User: I'd like to follow one nanobody through a series of edits, each made on the best design so far. The target is amicyanin, a small blue copper protein that carries electrons; the sequence shown may be one domain of it.
Target: MAMGSLMTSLQLPLLLALLWAGNGLASAADHQITITGMKFRSPPAELHFGDVIVWRNDDIFTHTATARDTSFDIDLPAKSEGRMTLSQAGAVDFYCRFHPAVTGKLDVRP
Starting binder: DVQLQESGGGLVQAGGSLRLSCAASGSLLDFKQVGWWRQAPGKEREFVARIIDNVDIELADSVKGRFTISIDSAENTLALQMNRLKPEDTAVYYCFAIRNFPYWGQGTQVTVSS

This is the structural model for those sequences.
């Protein structure tokens, strides 16, 4: 019997598509933001809801990552690390409470 | 988990005063920031006032000279004294307290009639 059921061939690609769709759901990614030389430094990267920011303070000074919209305020002692799950989409400006000229921005996509 | 409850909202004529209070289940002095935001119908929420690191006070420009924020450590309450109220101060006022992330109260309605 040559493959007389084209329905079987069509359903196989559909089943593979459903498996890939399930595996293609976004997984959380880690994004490091480092403070060095009194500046927040991160590579350009798309941030998505559910991702994790790994704040790393490589300075000898204590810093904070403090959102202007009050959505977070993370202490970063000298030579420390802190983790923050992104729980809001949108743009957020942030700064260091101890050094207000030390600033940055998060732009979190859904 | 920290719970916040606002009180002291109500109806007042323009030029009048109200005092809002926010009671917290944990010590207010242990938060990095405590303060107030407000939201008028159909508008984005708006910053009002906060105390940072228990000592630094920030007020929105729209309320400077009219509103005062303080902590009563003995009662463990955050207060917002609102004087010379204007109709544009009409909003739901939300207390917040933040360690790493904010805790919010349920809000108290302030209505200023002309």
């Amino acid at each position: 019997m040559a493959m007389g059921s084209l329905m079987t061939s069509l359903q196989l690609p559909l089943l593979l598509a459903l498996l890939w769709a399930g595996n293609g759901l976004a997984s959380a990614a880690d994004h490091q933001i480092t403070i060095t030389g009194m500046k927040f430094r991160s590579p350009p990267a798309e941030l998505h809801f559910g991702d994790v920011i790994v704040w790393r303070n490589d300075d000898i000074f204590t810093h904070t990552a403090t959102a202007r919209d009050t959505s977070f305020d993370i202490d970063l002692p000298a030579k420390s690390e802190g983790r923050m799950t992104l729980s809001q989409a949108g743009a957020v400006d942030f700064y260091c409470r101890f050094h207000p000229a030390v600033t940055g921005k998060l732009d979190v996509r859904p | 988990d920290v719970q916040l409850q606002e009180s002291g909202g109500g109806l007042v004529q323009a030029g009048g005063s109200l005092r809002l209070s926010c009671a917290a289940s944990g010590s207010l002095l242990d938060f990095k920031q405590v303060g107030w935001w407000r939201q008028a119908p159909g508008k984005e929420r708006e910053f009002v006032a906060r105390i940072i690191d228990n000592v630094d006070i920030e007020l929105a420009d729209s309320v400077k000279g009219r509103f005062t924020i303080s902590i009563d450590s003995a009662e463990n309450t955050l207060a917002l004294q609102m004087n010379r109220l204007k109709p544009e101060d009409t909003a739901v006022y939300y207390c917040f307290a933040i360690r790493n992330f904010p805790y919010w109260g349920q809000g108290t309605q302030v209505t200023v009639s002309s």
How does the starting design sit?

Advisor: Numbering runs sequentially along each chain, not by an antibody scheme. One caution first: every structure and every effect on binding described here comes from a prediction model, not from a laboratory test.

In the modelled complex, the binder covers target strand residues such as F72, D73, I74 and M84, plus loop residues D69, T70, S71 and R97. In CDR1, the binder's K32 forms a salt bridge with the target's D75 and hydrogen-bonds to the backbone of D73, while Q33 hydrogen-bonds to D73. In CDR2, D53 forms a salt bridge with the target's R97. CDR3 supplies much of the rest: F96 touches T70, I98 lies on F72 and D73, N100 pairs backbone to backbone with D73 and touches I74, F101 sits against F72 and M84, and P102 covers T70 and S71. From the framework, W37 contacts D69 and T70, and R45 hydrogen-bonds to the backbone of D69.

User: The first step changes two CDR2 residues together, R50K and I52P. How would you describe their impact on binding?

Advisor: Positive, most likely, so both edits are carried forward into the template. R50 only grazes the target's T70 and Y95, whereas K50 hydrogen-bonds to Y95. I52 has a slight contact with R97, and P52 has no steady one. Elsewhere, the binder's Q33 now rests against R97 and W104 against T70. These added contacts may explain the predicted gain, but the pair was changed together, so neither edit can claim it.

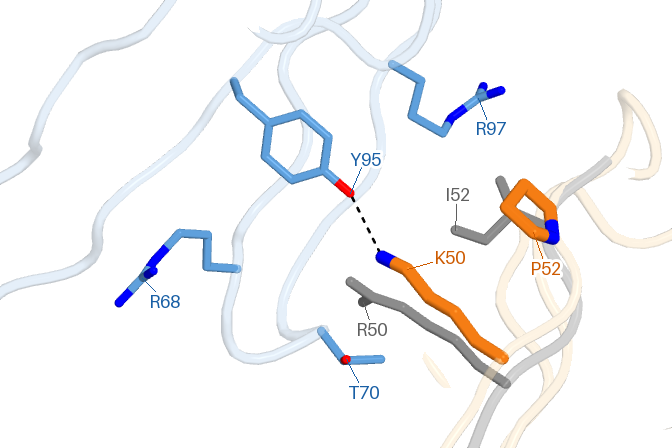
R50K and I52P, with the old side chains in gray, the new ones in orange, and the target's R68, T70, Y95 and R97 in blue. In every panel, a dashed line is a polar contact in that particular model; the description keeps to bonds found in a majority of the models.

User: Next come two CDR3 edits, N100D and P102G. Do they push the binder's affinity up or down?

Advisor: Down, and by a wide margin in the prediction, so the template stays as it was. There, N100 pairs with the target's D73 through the backbone and touches I74, while P102 covers T70 and S71. With both edits in place, the model finds no reliable placement for either residue. N100D puts a negative charge near the target's acidic D73, which may repel it, but this step can't separate that from the loss of the proline.

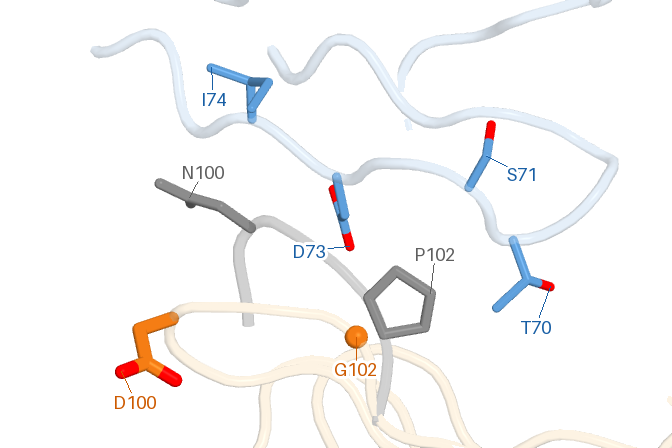
N100D and P102G, laid onto the earlier design's pose, near the target's T70, S71, D73 and I74.

User: Back in CDR2, would you keep the D53Q variant or drop it?

Advisor: Keep it; binding is predicted to improve, and Q53 joins the template. The swap gives up D53's salt bridge with the target's R97. In its place, the backbone of Q53 hydrogen-bonds to the same arginine. Losing a charge pair would not normally look like a gain, and the contacts don't explain why it is one here.

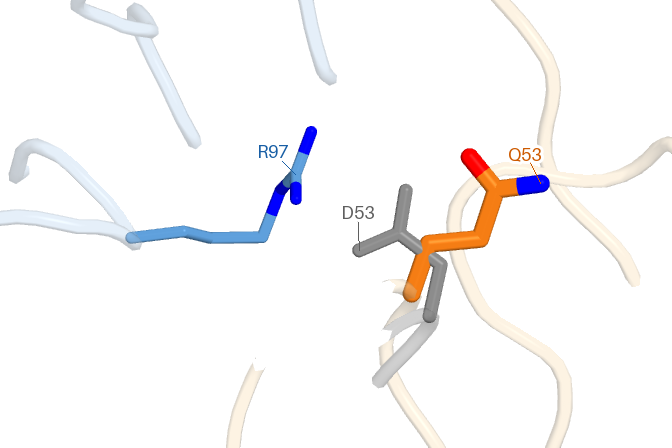
D53Q beside the target's R97.

User: Its neighbour is next. Could N54D boost the binder's hold on the target?

Advisor: Yes, it is predicted to boost binding, and D54 is carried forward. N54 has only a faint contact with the target's F98. D54 lies against F98 and also forms a salt bridge with R97. The likely reason is charge: asparagine is neutral, while aspartate can pair with the arginine.

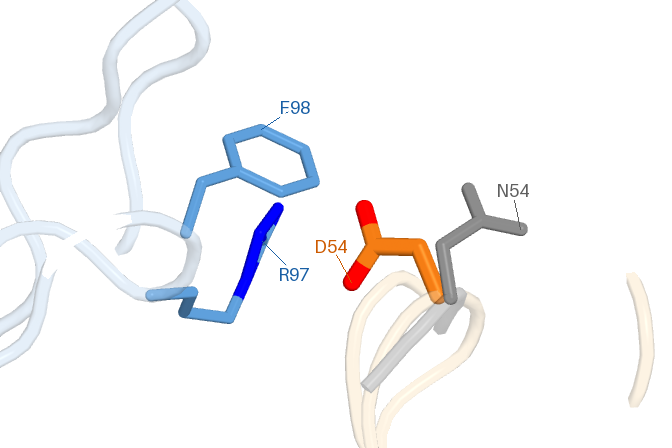
N54D beside the target's R97 and F98.

User: In CDR1, is K32H an upgrade over the template for binding?

Advisor: No, it's a steep downgrade by prediction, and K32 stays. H32 still touches the target's D73 and D75 and still hydrogen-bonds to the backbone of D73. What disappears is the salt bridge with D75, and the one between the binder's D54 and R97 goes too. Histidine is shorter than lysine and carries positive charge less reliably, which probably makes it a weaker partner for an acidic spot.

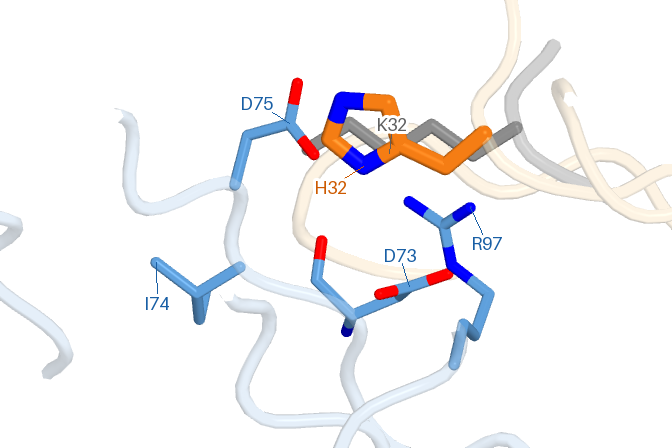
K32H near the target's D73, I74, D75 and R97.

User: Now P102S, near the end of CDR3. How would you describe its impact on binding?

Advisor: Strongly negative, most likely, so the template keeps P102. The proline covers the target's T70 and S71. S102 instead hydrogen-bonds to the backbone of T70 and pairs backbone to backbone with S71. Meanwhile, the binder's Q33 loses its contact with R97, and I98 loses its contact with T70. Serine is smaller and more polar, so lost nonpolar contact may outweigh the new hydrogen bonds, though the contacts don't fully account for so large a predicted drop.

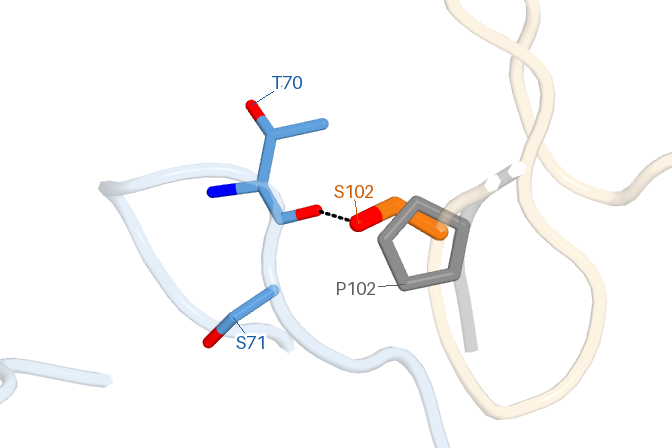
P102S beside the target's T70 and S71.

User: One position earlier is F101V. Does it push affinity up or down?

Advisor: Down, and far down in the prediction, so F101 remains. The phenylalanine sits against the target's F72 and M84. V101 reaches neither and has only a slight contact with S71. Valine is smaller and not aromatic, so it probably leaves that greasy patch uncovered.

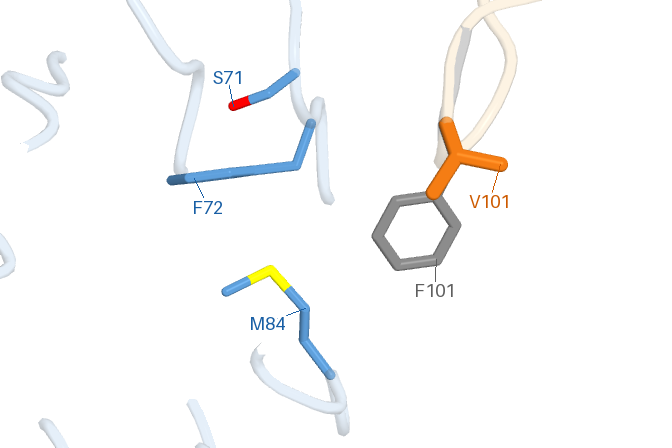
F101V near the target's S71, F72 and M84.

User: Back at 102, would you keep the P102N variant or drop it?

Advisor: Drop it; binding is expected to suffer badly. The template's P102 covers the target's T70 and S71, but the model can't place N102 dependably, so its contacts can't be read. Asparagine is much more polar than proline, which may suit this spot poorly.

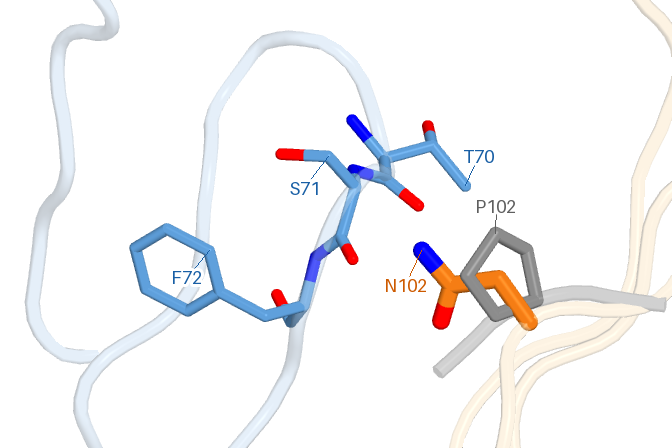
P102N, laid onto the earlier design's pose, near the target's T70, S71 and F72.

User: The next step pairs D54E in CDR2 with F101I in CDR3. Could they boost binding?

Advisor: No, together they are predicted to weaken it greatly, and neither is kept. E54 loses D54's salt bridge with the target's R97 and only brushes F98. I101 loses F101's contact with F72 and M84, leaving a slight touch on S71. Isoleucine is greasy but not aromatic, and F101V alone was also predicted to be far worse, so the loss at 101 probably matters. How much D54E adds to the damage is unknown.

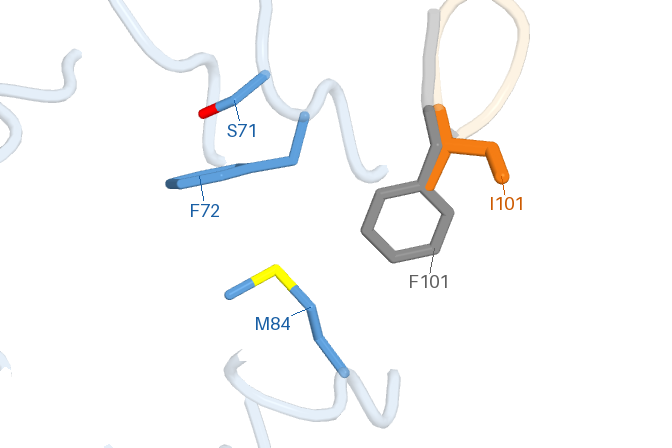
The F101I part of the step, near the target's S71, F72 and M84.

User: K50R restores the starting residue at position 50, with P52 still in place. Is it an upgrade over the template for binding?

Advisor: No, it's a sideways move by prediction, and the template keeps K50. K50 hydrogen-bonds to the target's Y95, while R50 hydrogen-bonds to T70 instead. Both side chains are long and positively charged, so one polar contact probably stands in for the other.

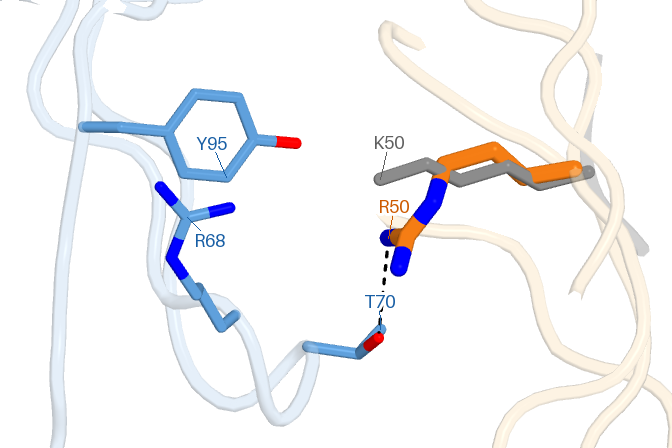
K50R near the target's R68, T70 and Y95.

User: Then P102R, which puts a large charged residue in CDR3. What is its impact on binding?

Advisor: Strongly negative, most likely, so P102 stays. The proline's contact with the target's T70 and S71 has no dependable replacement, because the model doesn't settle on a position for R102. A long, charged side chain is probably a poor substitute for a compact, nonpolar one here.

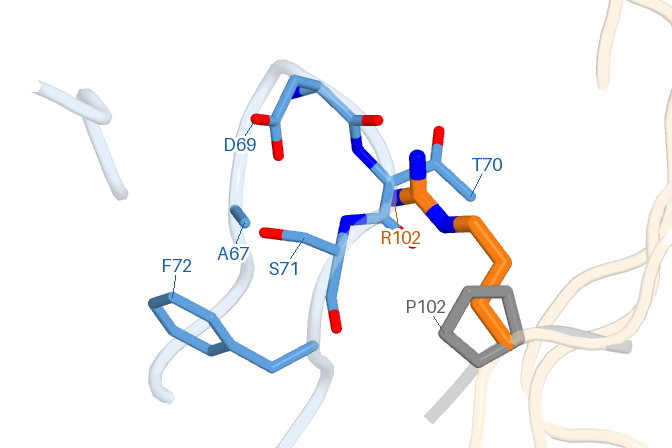
P102R, laid onto the earlier design's pose, near the target's A67, D69, T70, S71 and F72.

User: And R99H, also in CDR3: does it push affinity up or down?

Advisor: Neither direction, it seems from the prediction, and R99 stays in the template. Both R99 and H99 have only a marginal contact with the target's D73. With so little contact to lose, a neutral result is unsurprising.

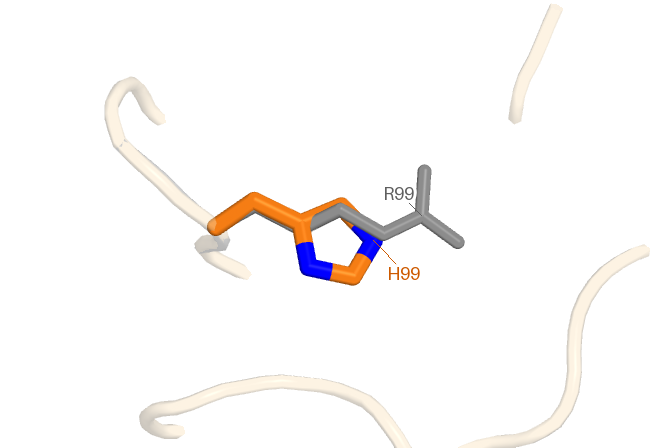
R99H, with no target residue close enough to be drawn.

User: The following step combines K50P and R99D. Would you keep that variant or drop it?

Advisor: Drop it; binding is predicted to suffer severely. K50's hydrogen bond to the target's Y95 is gone, and neither P50 nor D99 is placed with confidence. Proline can't offer lysine's charged, hydrogen-bonding side chain, and D99 puts a negative charge near the target's acidic D73. Either could hurt, and this step doesn't say which does.

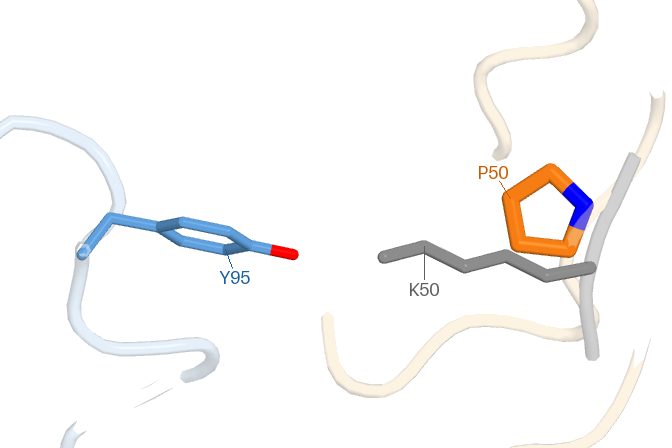
The K50P part of the step, laid onto the earlier design's pose, near the target's Y95.

User: P102G appeared earlier alongside N100D. Could it boost binding by itself?

Advisor: No, even alone it is predicted to weaken binding sharply, so P102 stays. The proline's contact with the target's T70 and S71 is lost, and G102 has no reliable placement. Glycine has no side chain to cover that surface, which is the probable reason. In the model, then, P102G is enough to do serious harm, though N100D by itself remains untested.

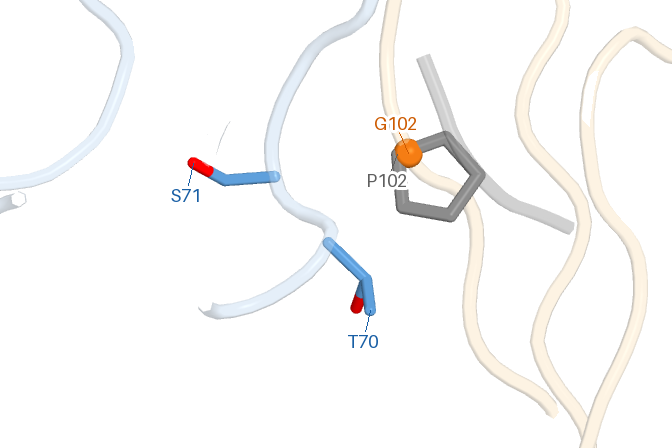
P102G near the target's T70 and S71.

User: In CDR2, is D54P an upgrade over the template for binding?

Advisor: No, it's a downgrade by prediction, so D54 stays. P54 still rests against the target's F98 but loses the salt bridge with R97. The backbone of Q53 hydrogen-bonds to R97 again, which evidently doesn't make up the difference. Proline has no charge to offer the arginine, and that is the likeliest reason.

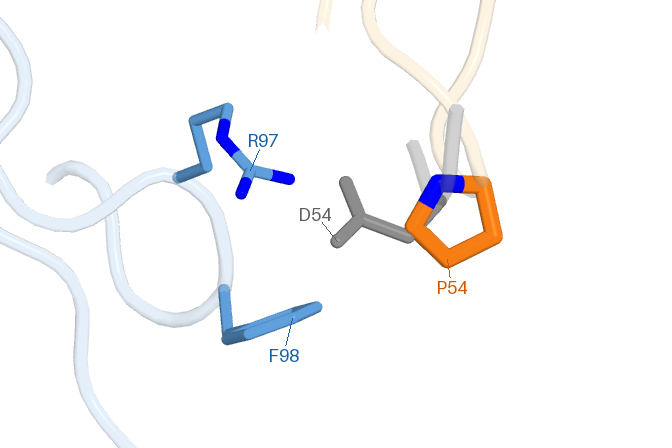
D54P beside the target's R97 and F98, with the old binder laid onto the new pose.

User: Next door is V55L. How would you describe its impact on binding?

Advisor: Negative, most likely, so V55 stays. L55 touches the same target residues as V55, R97 and F98. The change is at the binder's D54, which loses both its salt bridge with R97 and its contact with F98. Leucine is larger than valine, so it may be crowding its neighbour.

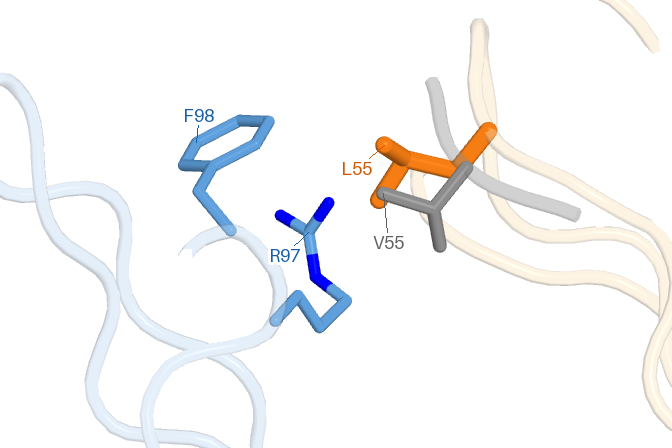
V55L beside the target's R97 and F98.

User: Which design stands best at the end, and what does it carry?

Advisor: The best is the template from the N54D step. It differs from the start by R50K, I52P, D53Q and N54D, and is predicted to bind far better than the starting design.
Final binder: DVQLQESGGGLVQAGGSLRLSCAASGSLLDFKQVGWWRQAPGKEREFVAKIPQDVDIELADSVKGRFTISIDSAENTLALQMNRLKPEDTAVYYCFAIRNFPYWGQGTQVTVSS

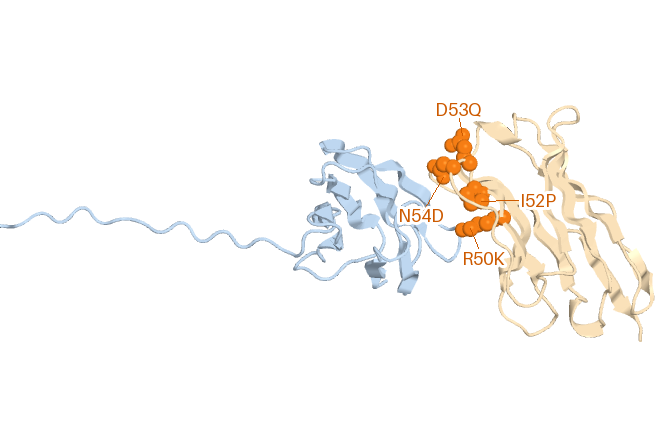
The whole final complex, with the target in pale blue, the binder in pale orange and the side chains that differ from the start as orange spheres.

User: So what does this target want from a binder?

Advisor: The predictions favor matching three kinds of surface.

For the acidic stretch at the target's D73 and D75, they favor a lysine at 32; histidine keeps some of the contacts but loses the salt bridge.

For R97 and F98, they favor an aspartate at 54 with a valine at 55. Proline at 54 gives up the charge, and leucine at 55 appears to disturb the aspartate. Glutamate at 54 was tried only alongside F101I, so its own effect is open. At 53, glutamine is preferred to aspartate, for reasons the contacts don't show.

For the nonpolar patch at F72 and M84, they favor a phenylalanine at 101. Valine falls far short, and isoleucine did no better in its paired step. Beside it, proline at 102 covers T70 and S71, and serine, asparagine, arginine and glycine are all predicted to be far worse there.

Position 50 accepts lysine or arginine, either of which can hydrogen-bond to the target. Proline there looks risky, but it was tried only with R99D. Position 99 tolerates histidine. P52 arrived together with K50, so its own value is unproven, as is the harm from N100D.

In short, the predictions favor keeping K32, D54, V55, F101 and P102, and avoiding edits that remove their charge, aromatic ring or compact nonpolar shape.